Target, a DUF3781 domain-containing protein from an unclassified Spiroplasma: MSFYQKNEYNLSTHSYYRIKQRLNLNVSDLELRGKVNEIISRSTYSWETKKDLYIQSNINEIYFVIDKASKLIVTATKISYSKQLEILENEK

Starting nanobody (both chains numbered sequentially): QVQLVETGGGLVQAGGSLRLSCAASGNISNININGWFRQAPGKQRELVAAISSGGNPDYADSVKGRFTISRDNTKGSVYLQMNSLKPEDTAVYYCAALYSIGPFTNRLYWGRGTQVTVSS

Modelled complex:
Amino acid sequence: MSFYQKNEYNLSTHSYYRIKQRLNLNVSDLELRGKVNEIISRSTYSWETKKDLYIQSNINEIYFVIDKASKLIVTATKISYSKQLEILENEK
Amino acid sequence: QVQLVETGGGLVQAGGSLRLSCAASGNISNININGWFRQAPGKQRELVAAISSGGNPDYADSVKGRFTISRDNTKGSVYLQMNSLKPEDTAVYYCAALYSIGPFTNRLYWGRGTQVTVSS
């Protein structure tokens, strides 16, 4: 289990709907934080930039994007291998 | 240290084909993602194609259906087959490798590039 998988993350206000929709999760808003952190605890792949942490959900190729300073999940989105390389190439 | 060397660039007429190769020094089992980027004069470097260690490719829209990225795990080589070339494909092509150096630490390495010129 990685260091990042042992943390417990909060969700941004705007990320709740997006996370439920993109991960096809059928849980209440009260249950969502716990479900998301359970998924993160089982993740098999992650990478980072200076500002953000990208943790693969293993569901529909969706990544949780986490602001490292606040430990807040800011979105969940599909990130292709090509997009990952673009993000890393542009990071300064 | 890791070094990447591109070969196979050159001059080709529009509609033609080229095959680029990228050889990596070091332990090829630690490469998570290989990619090809290109940079035309006066433009920003742009992604062309990427492939995971599991063999799953991804392409920029501008090259999809014309270019094919592949990886030879036996030789540790990565290839870009470029078909139906257009003058707009003229650029310096760079290979890239995302190399794992620890469970949470990856490093992106770049080759020096190879020139591809497509004449009309």
């Amino acid at each position: 289990m990685s260091f990042y998988q042992k943390n417990e993350y909060n969700l941004s206000t705007h990320s709740y709907y997006r996370i439920k929709q993109r991960l096809n999760l059928n849980v209440s808003d009260l249950e969502l934080r716990g479900k998301v952190n359970e998924i993160i605890s089982r993740s098999t792949y992650s990478w980072e930039t200076k500002k953000d942490l990208y943790i693969q959900s293993n569901i529909n190729e969706i990544y949780f994007v986490i602001d490292k300073a606040s430990k807040l999940i800011v979105t969940a989105t599909k990130i292709s291998y090509s997009k990952q390389l673009e993000i890393l190439e542009n990071e300064k | 240290q890791v070094q990447l060397v591109e070969t196979g660039g050159g001059l080709v007429q529009a509609g033609g084909s080229l095959r680029l190769s990228c050889a990596a020094s070091g332990n090829i089992s630690n490469i998570n993602i290989n990619g090809w980027f290109r940079q035309a004069p006066g433009k920003q470097r742009e992604l062309v194609a990427a492939i995971s260690s599991g063999g799953n490719p991804d392409y920029a829209d501008s090259v999809k259906g014309r270019f094919t990225i592949s990886r030879d795990n036996t030789k540790g080589s990565v290839y870009l087959q470029m078909n139906s070339l257009k003058p707009e494909d003229t650029a310096v092509y760079y290979c890239a490798a995302l190399y794992s150096i620890g469970p949470f630490t990856n490093r992106l390495y770049w080759g020096r590039g190879t020139q591809v010129t497509v004449s009309s």

Every effect described here rests on a computed assessment of a predicted complex, so neither structures nor outcomes are measured.

## Design 1

Problem: The nanobody's Asn34 (CDR1) grazes target Leu85, Ala50 (CDR2) rests against target Tyr81 and Ser82, and Leu98 (CDR3) meets target Leu88. What does Asn34Phe/Ala50Tyr/Leu98Phe do?

Solution: Computed binding goes down sharply, and the starting sequence remains the working design. No reliable complex emerges; the added rings may crowd the target helix.

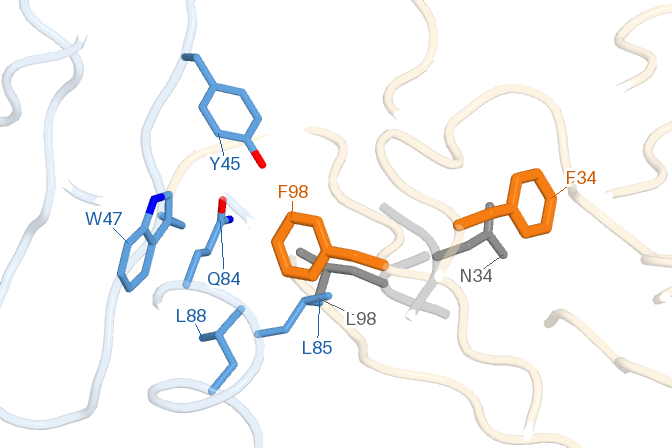
Leu98Phe/Asn34Phe near target Leu85 and Leu88, with old side chains gray, new ones orange and target residues blue. In every panel, a dashed line is a polar contact in that particular model; the text counts only contacts that most of the models share.

## Design 2

Problem: Ala50 and Leu98 lie against that helix, while Asn56 (CDR2) brushes target Tyr81. How does Ala50Phe/Asn56Gly/Leu98Ile fare?

Solution: It brings a large predicted loss, with no dependable placement. Bulk at position 50 is again a suspect.

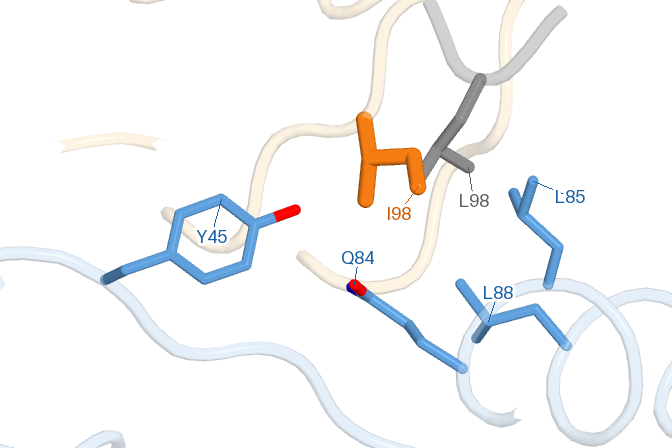
Leu98Ile near target Leu85 and Leu88.

## Design 3

Problem: Ile33 (CDR1) contacts target Tyr81, Gln84 and Leu85; Ala50 and Ser52 (CDR2) share Tyr81. What follows from Ile33Tyr/Ala50Leu/Ser52Val?

Solution: The modelled interaction gets much weaker and its geometry uncertain. All three side chains grow, perhaps overfilling the space around target Tyr81.

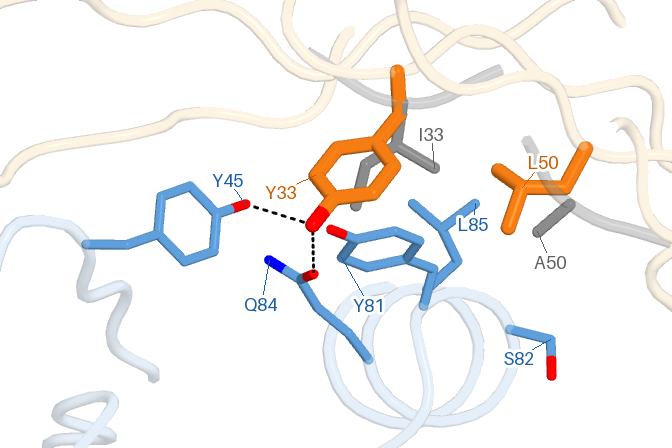
Ile33Tyr/Ala50Leu near target Tyr81, Ser82 and Leu85.

## Design 4

Problem: Ser52 touches target Tyr81 closely, Asn56 only lightly. What about Ser52Phe/Asn56Trp?

Solution: The pair is predicted to be damaging. New contacts cannot be assigned, but this part of CDR2 may lack room for aromatic rings.

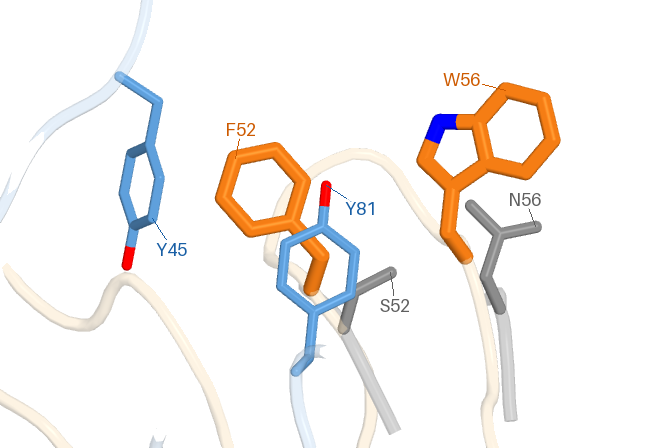
Ser52Phe/Asn56Trp near target Tyr45 and Tyr81.

## Design 5

Problem: Asn34 skims target Leu85, and Ser52 adjoins target Tyr81. How does Asn34Val/Ser52Trp compare?

Solution: Computed binding goes down, leaving the arrangement unclear. This fits a size limit at position 52, without isolating it.

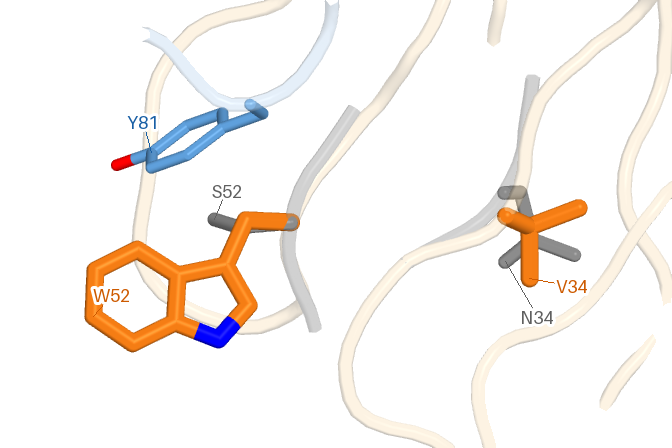
Ser52Trp/Asn34Val with target Tyr81.

## Design 6

Problem: Ile33 and Ala50 both lean on target Tyr81 and its helical neighbours. What does Ile33Asn/Ala50Leu do?

Solution: It is expected to reduce affinity greatly. Without a trustworthy structure, lost hydrophobic contact at 33 and crowding at 50 both remain plausible.

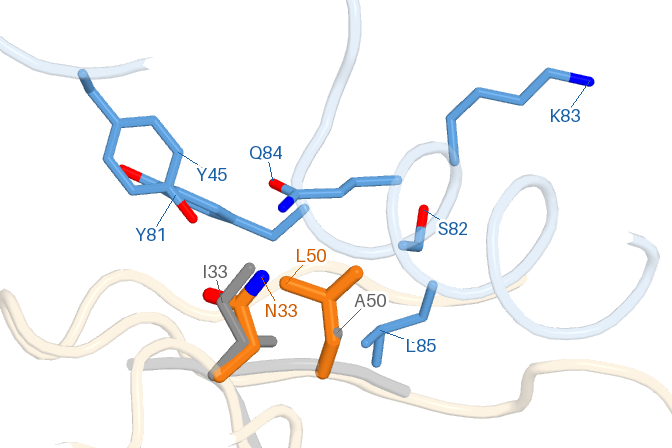
Ile33Asn/Ala50Leu, overlaid on the earlier pose, near target Tyr81, Ser82 and Leu85.

## Design 7

Problem: In CDR3, Leu98 contacts target Leu88, and Leu108 contacts target Leu88 and Glu89. What happens with Leu98Thr/Leu108Tyr?

Solution: The modelled interaction gets stronger, and this becomes the working design. Tyr108 lies against target Leu85, Leu88 and Glu89 and hydrogen-bonds to Glu89, while Thr98 makes only light contacts. In the framework, Arg45 gains a salt bridge to target Glu89, and Trp110 shifts from that residue to target Lys92. Tyrosine probably suits this patch by offering the leucines a ring and the carboxylate a hydroxyl.

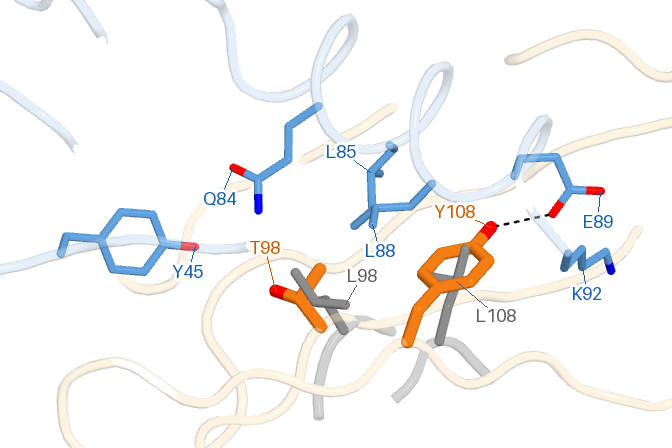
Leu108Tyr/Leu98Thr near target Leu85, Leu88 and Glu89.

## Design 8

Problem: Asp58 (CDR2) hydrogen-bonds to target Ser82. Phe104 (CDR3) contacts target Ser2, Tyr4, Gln5, Ser43, Ser46 and Ile55, its backbone bonding to Ser46. How does Asp58Glu/Phe104Arg fare?

Solution: It gives a predicted gain, and both substitutions carry forward. Glu58 keeps the Ser82 bond and adds bonds to the target backbone at Tyr81 and Ser82, whereas Arg104 only grazes its surroundings. Glutamate's longer reach may explain the gain, though neither change is tested alone.

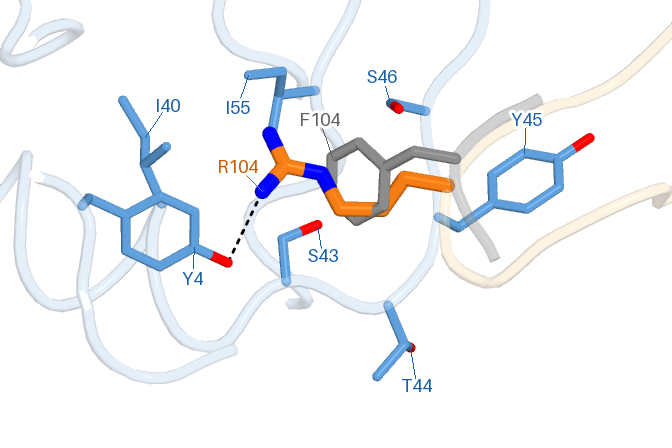
Phe104Arg near target Tyr4, Ser43, Ser46 and Ile55.

## Design 9

Problem: Pro103 (CDR3) brushes target Thr44 and Tyr45; Tyr108 covers target Leu85, Leu88 and Glu89. What follows from Pro103Val/Tyr108Ala?

Solution: Computed binding drops steeply, with no credible docking. Alanine lacks tyrosine's ring and hydroxyl, and removing proline may also loosen the loop.

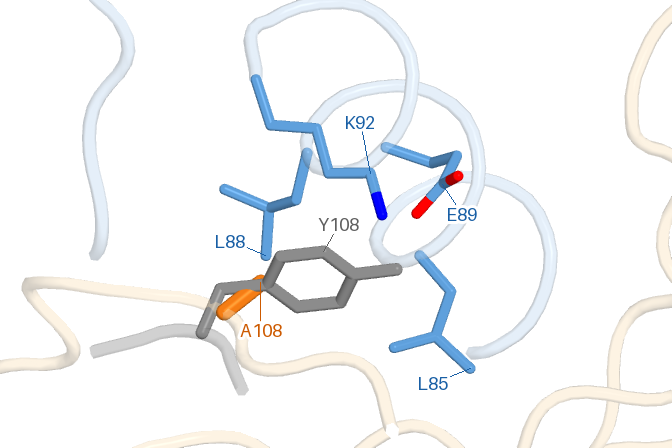
Tyr108Ala, overlaid on the earlier pose, near target Leu85, Leu88 and Glu89.

## Design 10

Problem: Glu58 hydrogen-bonds to target Tyr81 and Ser82, and Asn106 (CDR3) to the backbone of target Ser46. What about Glu58Ile/Asn106Phe?

Solution: The predicted loss is large and the pose unresolved. Neither new side chain can hydrogen-bond, a likely cause.

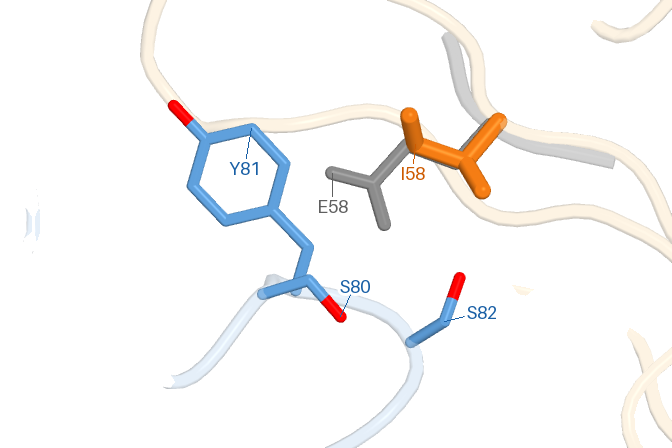
Glu58Ile, overlaid on the earlier pose, near target Ser80, Tyr81 and Ser82.

## Design 11

Problem: Thr98 lightly touches target Tyr45, Gln84, Leu85 and Leu88; Pro103 skims target Thr44 and Tyr45. What does Thr98Asn/Pro103Met do?

Solution: It is predicted to be severely damaging, and no reliable structure results. Such faint original contacts do not explain this; proline may help shape CDR3.

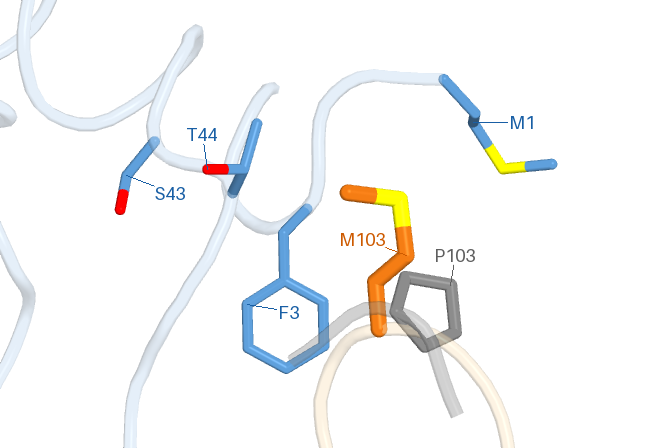
Pro103Met near target Phe3, Ser43 and Thr44.

## Design 12

Problem: Asn56 brushes target Tyr81, while Tyr99 and Thr105 (CDR3) have no consistent target partner. How does Asn56Ser/Tyr99Leu/Thr105Leu compare?

Solution: Computed binding is about unchanged, and the working design stays. Ser56 and Leu105 merely graze target Tyr81 and Ser46, respectively, and Leu99 remains unengaged, so little seems gained or lost.

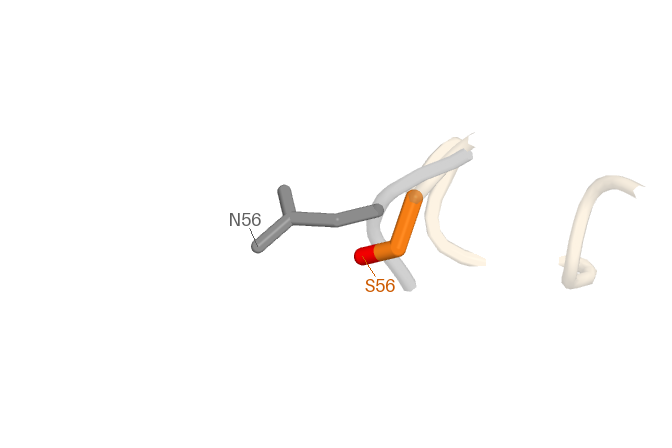
Asn56Ser, with no target residue close enough to draw.

## Design 13

Problem: Asn32 (CDR1) rests on target Tyr45, Ile33 on target Tyr81 and Leu85, and Thr105 lacks a steady partner. What happens with Asn32Gly/Ile33Val/Thr105Leu?

Solution: Computed binding goes up greatly, making this the working design. Gly32 eases off target Tyr45, Val33 keeps its partners, and Leu105 meets target Trp47 and Glu48. Thr98 now hydrogen-bonds to target Tyr45, and Arg104 settles against target Ser43 and Tyr45, although the Asn106 side chain loses its bond to target Ser46. Since Thr105Leu also appears in design 12, the smaller CDR1 residues may be what lets CDR3 seat closer.

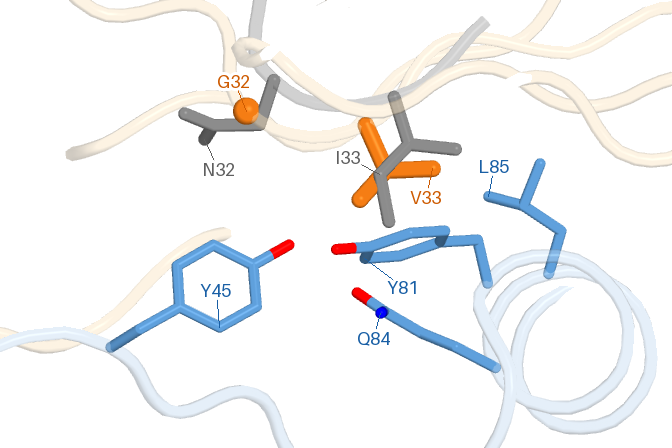
Ile33Val/Asn32Gly near target Tyr45, Tyr81 and Leu85.

## Design 14

Problem: Val33 contacts target Tyr81 and Leu85, and Gly35 (CDR1) just reaches Leu85. Asn106 touches target Tyr45 and pairs backbones with target Ser46. What about Val33Pro/Gly35Arg/Asn106Met?

Solution: The modelled interaction gets far weaker, with no convincing arrangement. Proline may distort CDR1, arginine may not fit, or methionine may unsettle CDR3.

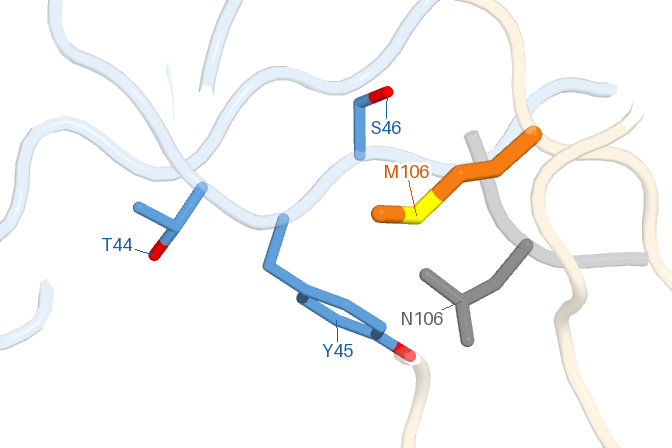
Asn106Met near target Thr44, Tyr45 and Ser46.

## Design 15

Problem: Arg104 lies along target Ser43 to Ser46 and Ile55, hydrogen-bonding to target Tyr4 and the Ile40 and Ser46 backbones. Tyr108 contacts target Leu85, Leu88, Glu89 and Lys92. How does Arg104Gly/Tyr108Leu fare?

Solution: A large predicted loss follows. Gly104 has only backbone bonds to target Ser46, and Leu108 touches only target Leu88. Contacts gained by Glu58, Asn106 and Trp110 apparently cannot replace two well-connected side chains.

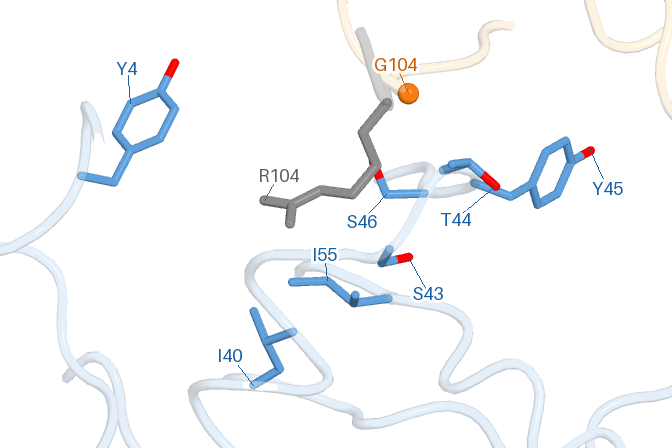
Arg104Gly near target Tyr4, Ile40, Ser46 and Ile55.

## Design 16

Problem: Leu105 contacts target Trp47 and Glu48, and Asn106 target Tyr45 and Ser46. What does Leu105Phe/Asn106Arg do?

Solution: It is expected to reduce affinity sharply. Phe105 only skims target Ser46 and Glu48. Arg106 still touches target Tyr45 but loses the backbone pairing, and Arg104 loses contacts too. The larger residues may lift the loop off the target strand.

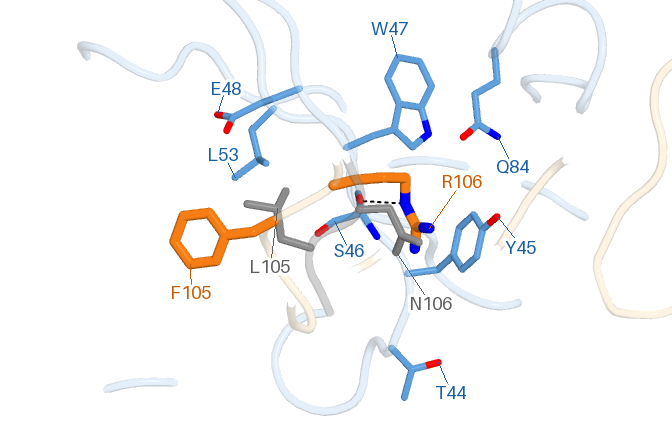
Asn106Arg/Leu105Phe near target Tyr45, Ser46, Trp47 and Glu48.

## What the predictions favor

Design 13 is best overall, with far stronger predicted binding than the start. It carries Asn32Gly/Ile33Val/Asp58Glu/Leu98Thr/Phe104Arg/Thr105Leu/Leu108Tyr.

Final sequence: QVQLVETGGGLVQAGGSLRLSCAASGNISNIGVNGWFRQAPGKQRELVAAISSGGNPEYADSVKGRFTISRDNTKGSVYLQMNSLKPEDTAVYYCAATYSIGPRLNRYYWGRGTQVTVSS

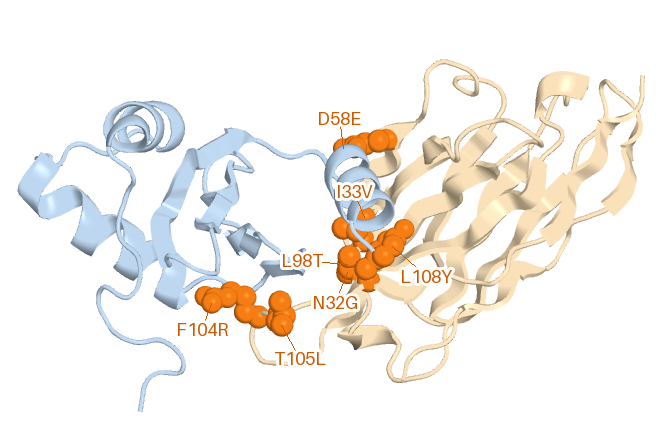
The final complex, target pale blue and nanobody pale orange, with side chains changed from the start as orange spheres.

Because substitutions come in groups, individual preferences are inferred. Along the target helix from Tyr81 to Glu89, the predictions favor a binder with a compact hydrophobic residue at 33, small residues at 50 and 52, glutamate at 58 and tyrosine at 108. Framework Phe37 and Leu47 cover target Leu85, and Arg45 pairs with target Glu89.

Around target Tyr45 and the adjoining strand, they favor binder glycine at 32, a small hydroxyl-bearing residue at 98, proline at 103, a long hydrogen-bonding arginine at 104, leucine at 105 and asparagine at 106. They argue against adding bulk at 50, 52 or 106, replacing Pro103, and stripping hydrogen-bonding groups from 58, 104 or 108.